Designing a nanobody against the UTRA domain of a bacterial transcription regulator

The target was the UbiC transcription regulator-associated (UTRA) domain-containing protein from Levilactobacillus acidifarinae, a bacterium; the chain shown may be only one domain of it. Domains of this family typically sense small molecules for gene regulators.

Target sequence: MALDAKREQLNHESYMIASAIKTAAAVGKSEATVRVHNEISEESIKNLSRYGILIANTVMDANSFKYTFTIVDASDK

The binder was a nanobody of 125 residues, numbered straight along its chain, so its numbers do not follow antibody numbering schemes.

Starting nanobody: QVQLVESGGGSVQAGGSLRLSCVASGDTSSILHLGWFRQAPGKEREGVAALNVEDGRTYYADSVKGRFTVSLDNAKNTVYLQMNSLKPEDTALYYCAANTVFRSPSGHRIYKFYWGQGTQVTVSA

The two are predicted to dock like this:
Amino acid sequence: MALDAKREQLNHESYMIASAIKTAAAVGKSEATVRVHNEISEESIKNLSRYGILIANTVMDANSFKYTFTIVDASDK
Amino acid sequence: QVQLVESGGGSVQAGGSLRLSCVASGDTSSILHLGWFRQAPGKEREGVAALNVEDGRTYYADSVKGRFTVSLDNAKNTVYLQMNSLKPEDTALYYCAANTVFRSPSGHRIYKFYWGQGTQVTVSA
Repeated sequence: MALDAKREQLNHESYMIASAIKTAAAVGKSEATVRVHNEISEESIKNLSRYGILIANTVMDANSFKYTFTIVDASDK
Repeated sequence: QVQLVESGGGSVQAGGSLRLSCVASGDTSSILHLGWFRQAPGKEREGVAALNVEDGRTYYADSVKGRFTVSLDNAKNTVYLQMNSLKPEDTALYYCAANTVFRSPSGHRIYKFYWGQGTQVTVSA
């Protein structure tokens, strides 16, 4: 019950992060900012960095994390 | 808690080469990536090249692939950008940047970029 609700929230926040990055890239911006309630995982950070997307800033408050990602244009994968 | 100092900028004719240097100091163990960004007048700052300090993986913007090389001298905490076959379009203020991680008092990971002051590169036709 509680684990299922948490898993769904984490899945939703992963989509929010991916969506913010895709939206920024589509309009030619080099940064994307998104606010989520759960701390982004180290695995997600490493996966993004493999695509040249680096987490540039964290602002933490009592209830959320605001992340800014910097998009380094294209690298060989 | 990380300081970055760039050097090596200057003026050069198209087709020429320059090598930028950036010395990192302070809490350098917190650094995940070192890299270079640039900003031309009236344009957004853009990524040029970056290097993962743990595994040495490099990343380049399409516009500089094959012409620019980023490298790291761990002993000197210095990242370099070798710029070859320079074009007038490469004219910009070049910034060194460091992607870092720290632990908050509550144990959360806090990520932050540190920026150098920038070094000017001017490429004349």

The site on the target combined strands, helices and loops. Strand residues L54 to T58, with M60, F65 and T70, offered oily side chains and exposed backbone. Beside them lay a helical stretch with E42, I45, S49 and R50, and loops carrying K29, S30, E39, I40, V72, D73 and S75. The site was therefore greasy in the middle, with acidic and polar residues around it.

In the starting nanobody, CDR3 did most of the work. Binder Y111 packed on target I45 and I55 and hydrogen-bonded to T58, binder R109 held E39, and binder F113 lay on L54 and A56. CDR1 added H33 on L54, and CDR2 added Y59 near S49 and R50.

Every structure here was a computer model, and every verdict on binding was read from those models, not from a laboratory measurement. Whether any of these nanobodies truly binds is unknown. Each mutant below was compared with the parent sequence, meaning the best design up to that point.

1. The first mutant carried S29->D in CDR1. It was predicted to bind about as well as the parent sequence, which stayed in place. Neither the serine nor the aspartate made a steady contact with the target. The likely reason for the flat result is that a new negative charge matters little where it has no partner.

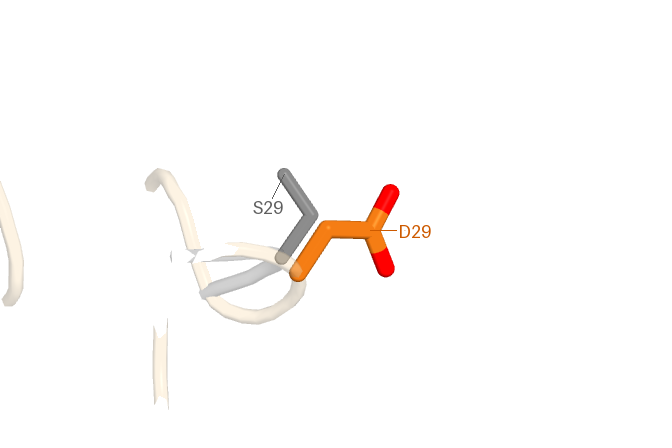
Close-up of S29->D, with the old side chain in gray and the new one in orange; no target residue, which would be blue, is close enough to be drawn. In every panel, a dashed line is a polar contact in that particular model; some don't hold up in repeat predictions, and the text doesn't count them.

2. The next change was H33->V, also in CDR1. The model expected no real difference in binding, so the parent sequence was kept. H33 had packed on target L54, and V33 did the same. Binder Y59 lost its packing on S49, apparently at little cost. Since L54 is a greasy residue, it could plausibly accept either side chain.

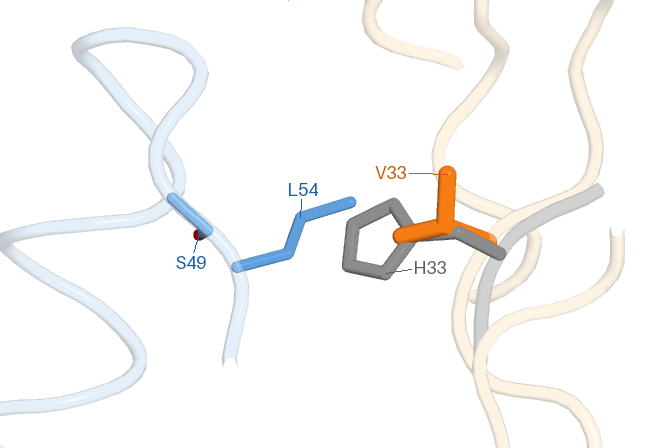
Close-up of H33->V, with target residues S49 and L54 drawn.

3. In CDR3, Y111->T was tried. This mutant was expected to be a far weaker binder, and the parent sequence stood. Y111 had packed on target I45 and I55, and its backbone had hydrogen-bonded with T58. With T111 the model could not settle on a reliable arrangement, so its contacts cannot be read. A plausible reason is size: threonine is much smaller than tyrosine and has no aromatic ring to cover two isoleucines.

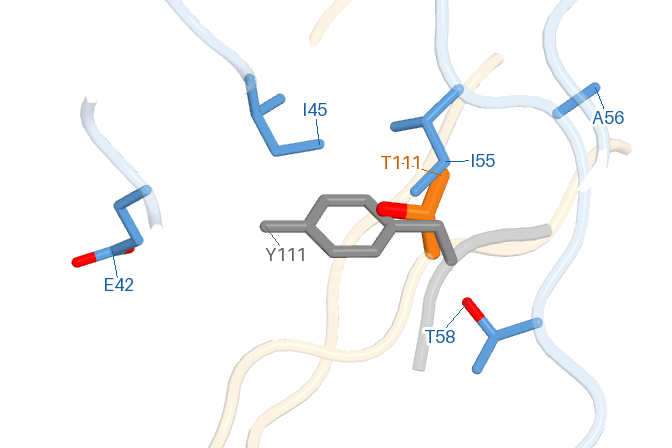
Close-up of Y111->T, the variant laid onto the earlier design's pose, with target residues E42, I45, I55, A56 and T58 drawn.

4. Two positions earlier in CDR3, R109->K was less likely to bind, by the model, and was not carried forward. R109 had paired its charge with target E39, packed on E39 and E42, and used its side chain to hydrogen-bond to the backbone of I40. K109 kept the backbone hydrogen bond to E39 but moved its salt bridge to E42, and the I40 bond was gone. New contacts from binder R57 to R50 and K65 to S75 did not make up for it. Lysine keeps the charge but has fewer groups for hydrogen bonding, which probably explains the loss.

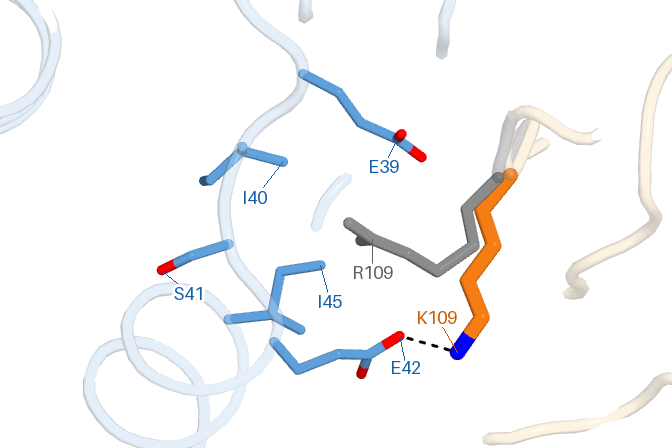
Close-up of R109->K, with target residues E39, I40, S41, E42 and I45 drawn.

5. The change A50->L, in CDR2, was predicted to boost binding, and the mutant became the new parent sequence. A50 had made only marginal contact with target L54, whereas L50 packed against it properly. Binder N99 also came to pack on L54, and binder E44 gained a hydrogen bond to S30. The simplest inference is that a larger oily side chain covered more of an oily target residue.

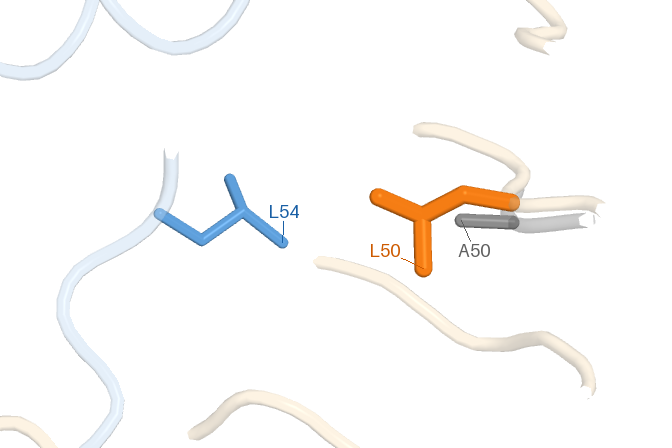
Close-up of A50->L, with target residue L54 drawn.

6. Back in CDR3, K112->R left predicted binding essentially unchanged, and the parent sequence was retained. K112 had only grazed target I55, A56 and N57, and R112 grazed the same three plus T58. Both side chains are long and positively charged, so a similar result is unsurprising.

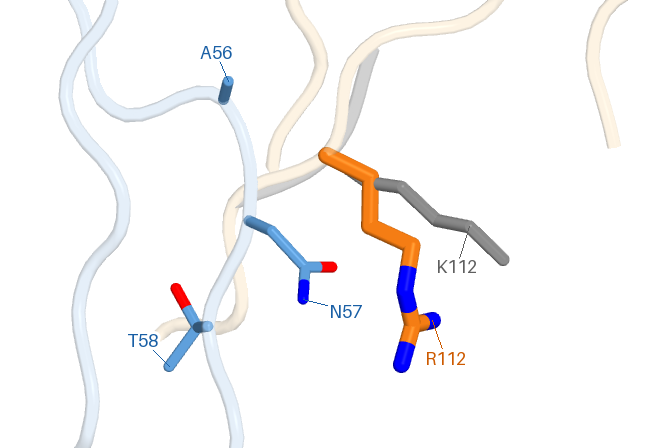
Close-up of K112->R, with target residues A56, N57 and T58 drawn.

7. H33->V was then repeated, now with L50 in the background. Again the mutant was expected to bind about as well as the parent sequence, and it was not adopted. V33 packed on target L54 as H33 had. Elsewhere, binder R109 gained a salt bridge with E42, while F37 lost V72 and L50 lost its packing on L54. These gains and losses may have roughly cancelled, though the contacts alone cannot prove it.

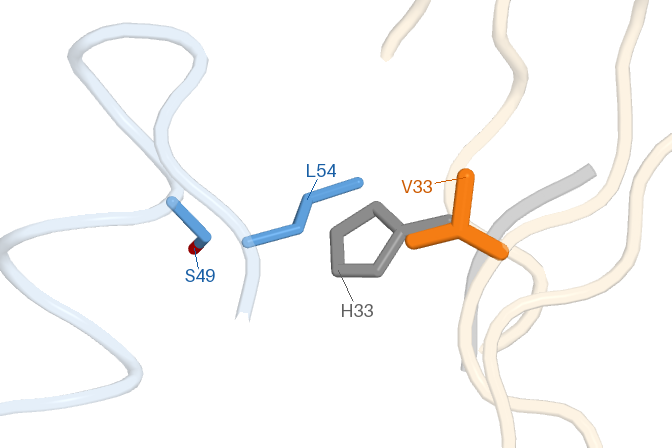
Close-up of H33->V in the later background, with target residues S49 and L54 drawn.

8. In CDR2, Y59->M was more likely to bind, by the model, and this mutant became the parent sequence. Y59 had packed on target S49 and R50 and used its side chain to hydrogen-bond to the backbone of S49. M59 gave up that bond and the S49 packing, but it kept R50 and added Y51, G52, A74 and S75. Methionine is long, flexible and unbranched, which may have let it reach more of this mixed surface than the rigid ring did.

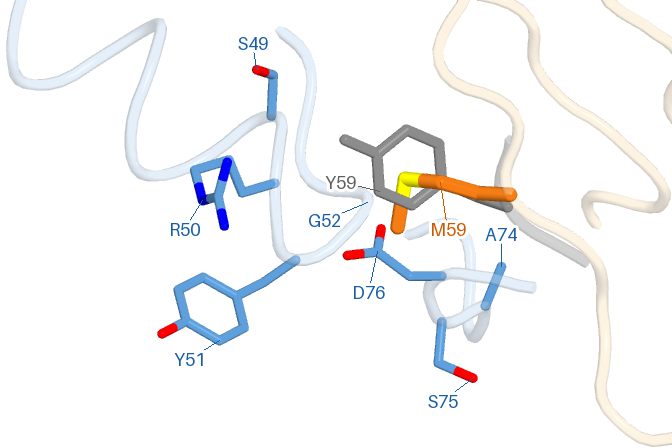
Close-up of Y59->M, with target residues S49, R50, Y51, G52, A74, S75 and D76 drawn.

9. The CDR3 change H108->P was expected to hurt binding, so the parent sequence remained. H108 had packed on target E39, M60 and F65 and hydrogen-bonded to E39. P108 kept all the packing but lost the hydrogen bond, which a proline side chain cannot make. That loss is the likeliest reason, although M59 also lost A74 and binder D62 came close to D73, which has the same charge. A new salt bridge from binder R103 to E42 was not enough to offset the drop.

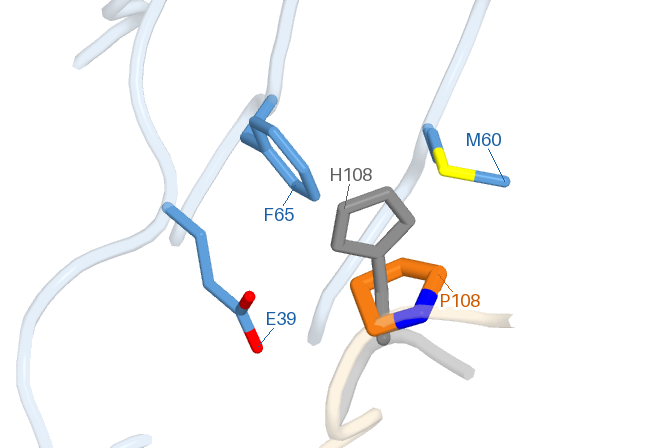
Close-up of H108->P, with target residues E39, M60 and F65 drawn.

10. Three changes came together next: H33->L, N99->L and F113->I. The mutant was expected to be a weaker binder, and none of the three was kept. L33 still packed on target L54, and I113 held the same contacts as F113, on L54, I55 and A56. N99 changed most: its side chain had hydrogen-bonded to the backbone of I55 and packed on L54, while L99 only skimmed both residues. Leucine cannot replace a side-chain hydrogen bond, so N99->L is a reasonable suspect, but the trio was never separated. M59 also lost its packing on Y51.

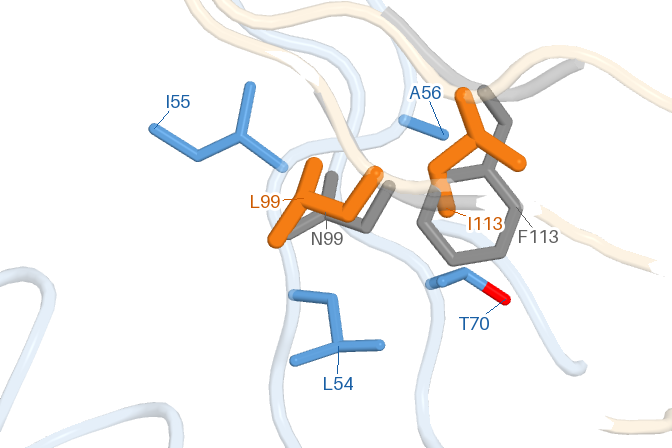
Close-up of F113->I and N99->L, with target residues L54, I55, A56 and T70 drawn.

11. Another triple followed, with T58->Y in CDR2 and N99->S and Y111->V in CDR3. Binding was predicted to be greatly diminished, and the parent sequence was untouched. The model gave no trustworthy placement for any of the new side chains, so there are no new contacts to compare. Binder T58 had hardly met the target, but N99 and Y111 had both been anchored to it. The loss of the Y111 ring probably contributed, given the earlier threonine result; the shares of the other two changes are unknown.

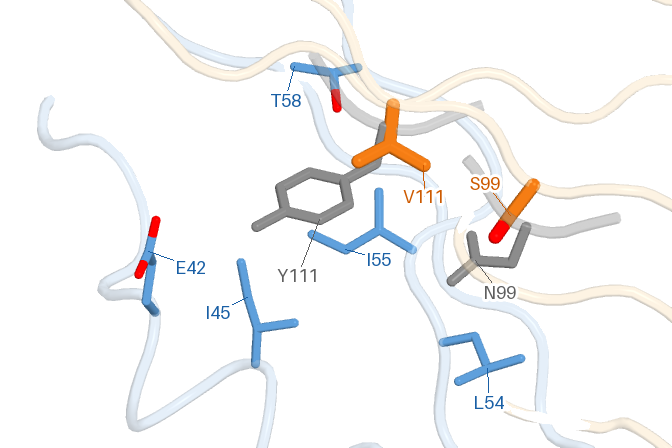
Close-up of Y111->V and N99->S, with target residues E42, I45, L54, I55 and T58 drawn.

12. The next mutant combined H108->R, Y111->E and F113->L, all in CDR3. It was expected to be a far weaker binder, and the parent sequence stayed. R108 looked comfortable, packing on target E39, M60 and F65 with a salt bridge to E39. L113 kept A56 and gained T70, but lost L54, I55 and the backbone pairing with A56. E111 kept only I45, losing I55 and the backbone hydrogen bonds with T58. A negative charge is a poor substitute for an aromatic ring among isoleucines, which is the likeliest source of trouble, though the three changes were tested together.

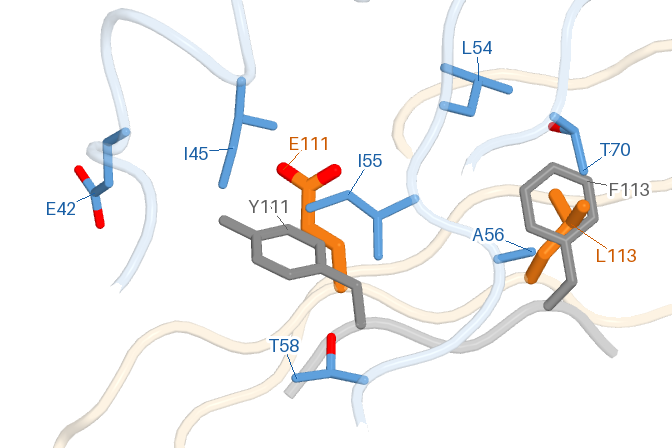
Close-up of Y111->E and F113->L, with target residues E42, I45, L54, I55, A56, T58 and T70 drawn.

13. R109->V, a single change, was predicted to diminish binding severely and was dropped. V109 kept the backbone hydrogen bond to target E39 and nothing else: the salt bridge, the packing on E39 and E42, and the side-chain bond to the I40 backbone all vanished. M59 also lost Y51 and A74. Valine has no charge to offer two glutamates, which fits a larger drop than lysine gave here.

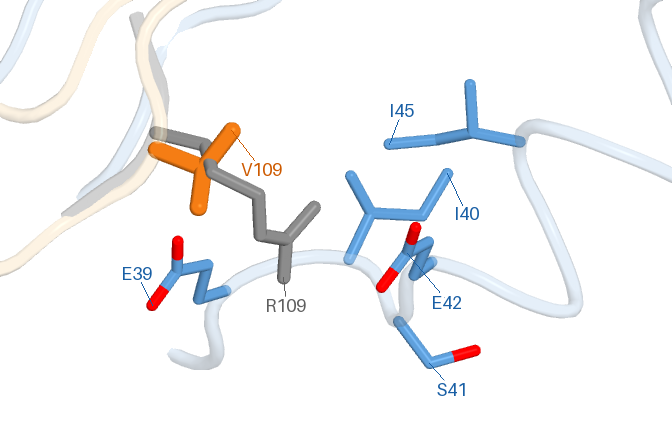
Close-up of R109->V, with target residues E39, I40, S41, E42 and I45 drawn.

14. At the neighboring position, I110->W was much less likely to bind, by the model, and the parent sequence was kept. I110 had packed on target T58, and W110 packed on T58 and M60, so the direct contacts grew. M59 lost Y51, and binder D62 came near the like-charged D73, but the contacts do not really explain so large a drop. The bulk of tryptophan may have strained the loop; that is only a guess.

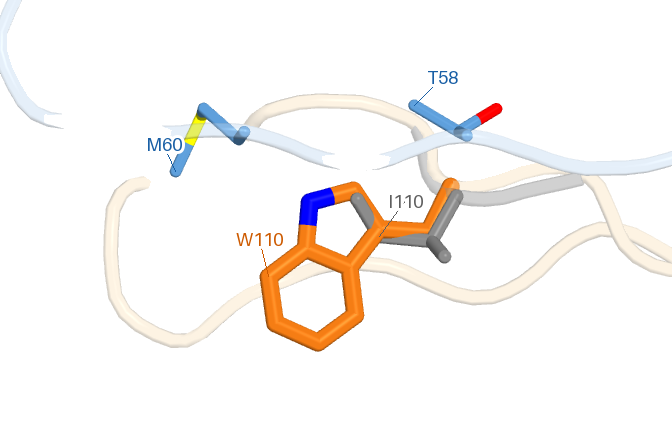
Close-up of I110->W, with target residues T58 and M60 drawn.

15. F113->L was now tested alone. Predicted binding was about level with the parent sequence, which was not replaced. L113 gave up target L54 and I55 but kept A56, both by packing and through the backbone, and added T70. One oily side chain replaced another, and the exchange of contacts seems to have been nearly even.

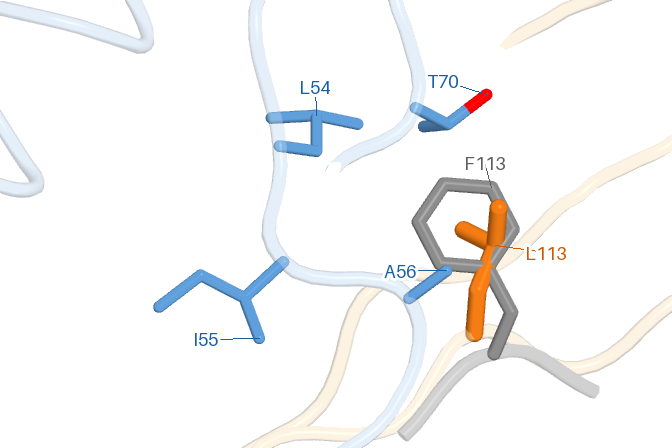
Close-up of F113->L, with target residues L54, I55, A56 and T70 drawn.

16. Three changes arrived together: L50->A, which restored the starting residue, H108->R and F113->M. The mutant was expected to be a stronger binder, and it became the parent sequence. A50 packed on target V72 instead of L54. R108 kept E39, M60 and F65 but lost the histidine's hydrogen bond to E39. M113 kept its backbone pairing and packing with A56 and swapped L54 and I55 for T70. Meanwhile M59 gained L54 and V72, and the backbone of R45 bonded to S30. Perhaps the smaller A50 left room for M59 to take over L54, but the gain belongs to the set, not to any one change.

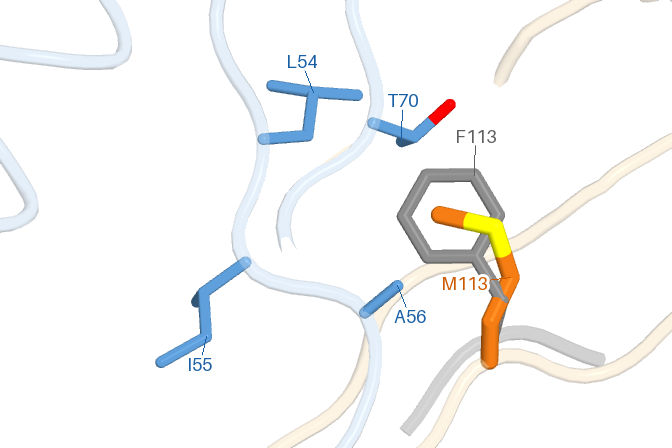
Close-up of F113->M, with target residues L54, I55, A56 and T70 drawn.

17. The last mutant carried K112->G in CDR3. It was expected to hurt binding, and the parent sequence stood. K112 had only brushed target A56, and G112 brushed I55, A56 and N57, so direct contact did not account for the drop. M113 next door lost its packing on T70. Glycine makes a chain more flexible, which may have loosened this part of the loop.

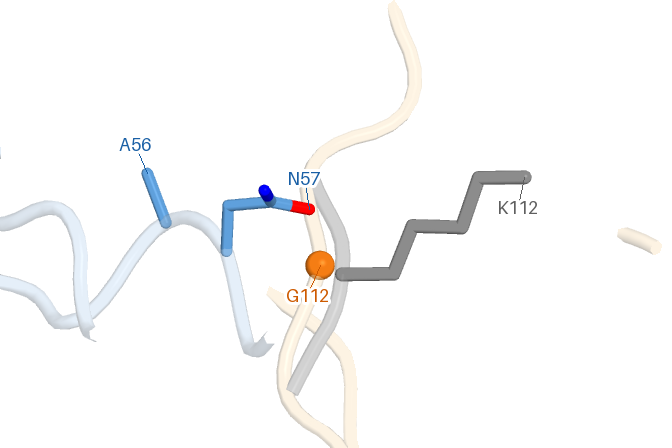
Close-up of K112->G, with target residues A56 and N57 drawn.

The best design was therefore the mutant of paragraph 16. It differed from the starting nanobody by Y59->M, H108->R and F113->M, with A50 back in place, and was predicted to be a far stronger binder than the start.

Final nanobody: QVQLVESGGGSVQAGGSLRLSCVASGDTSSILHLGWFRQAPGKEREGVAALNVEDGRTMYADSVKGRFTVSLDNAKNTVYLQMNSLKPEDTALYYCAANTVFRSPSGRRIYKMYWGQGTQVTVSA

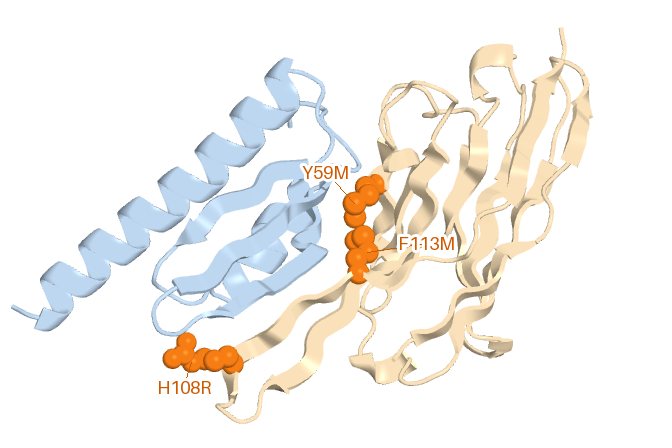
The whole final complex, with the target in pale blue, the binder in pale orange, and the side chains that differ from the start as orange spheres.

What did this target want from a binder? Above all, the predictions favored tyrosine at 111, against target I45 and I55 and beside T58. Threonine alone was far worse there, and the groups containing valine or glutamate also fell badly. Arginine was favored at 109, facing E39, E42 and I40: lysine lost ground and valine lost much more. At 110, isoleucine was preferred to bulky tryptophan.

Other positions were more forgiving. Position 113 needed an oily side chain over A56; leucine matched phenylalanine, and methionine appeared in the best design, though only as part of a set. Position 108 suited a polar or positive side chain near E39, with proline worse than histidine and arginine supported only within that same set. At 59, long, flexible methionine was favored over tyrosine. At 33, histidine and valine were equivalent against L54. Position 50 depended on its surroundings: leucine helped early, yet alanine sat in the best design beside M59. Asparagine at 99, bonded to the I55 backbone, looked worth keeping, but its replacements were tried only in groups. At 112, lysine or arginine was favored over glycine.

In short, the predictions favored an aromatic ring and oily side chains over the strands, and positive charge beside the glutamates. They advised against negative charge or small side chains at 111, loss of charge at 109, and extra bulk at 110.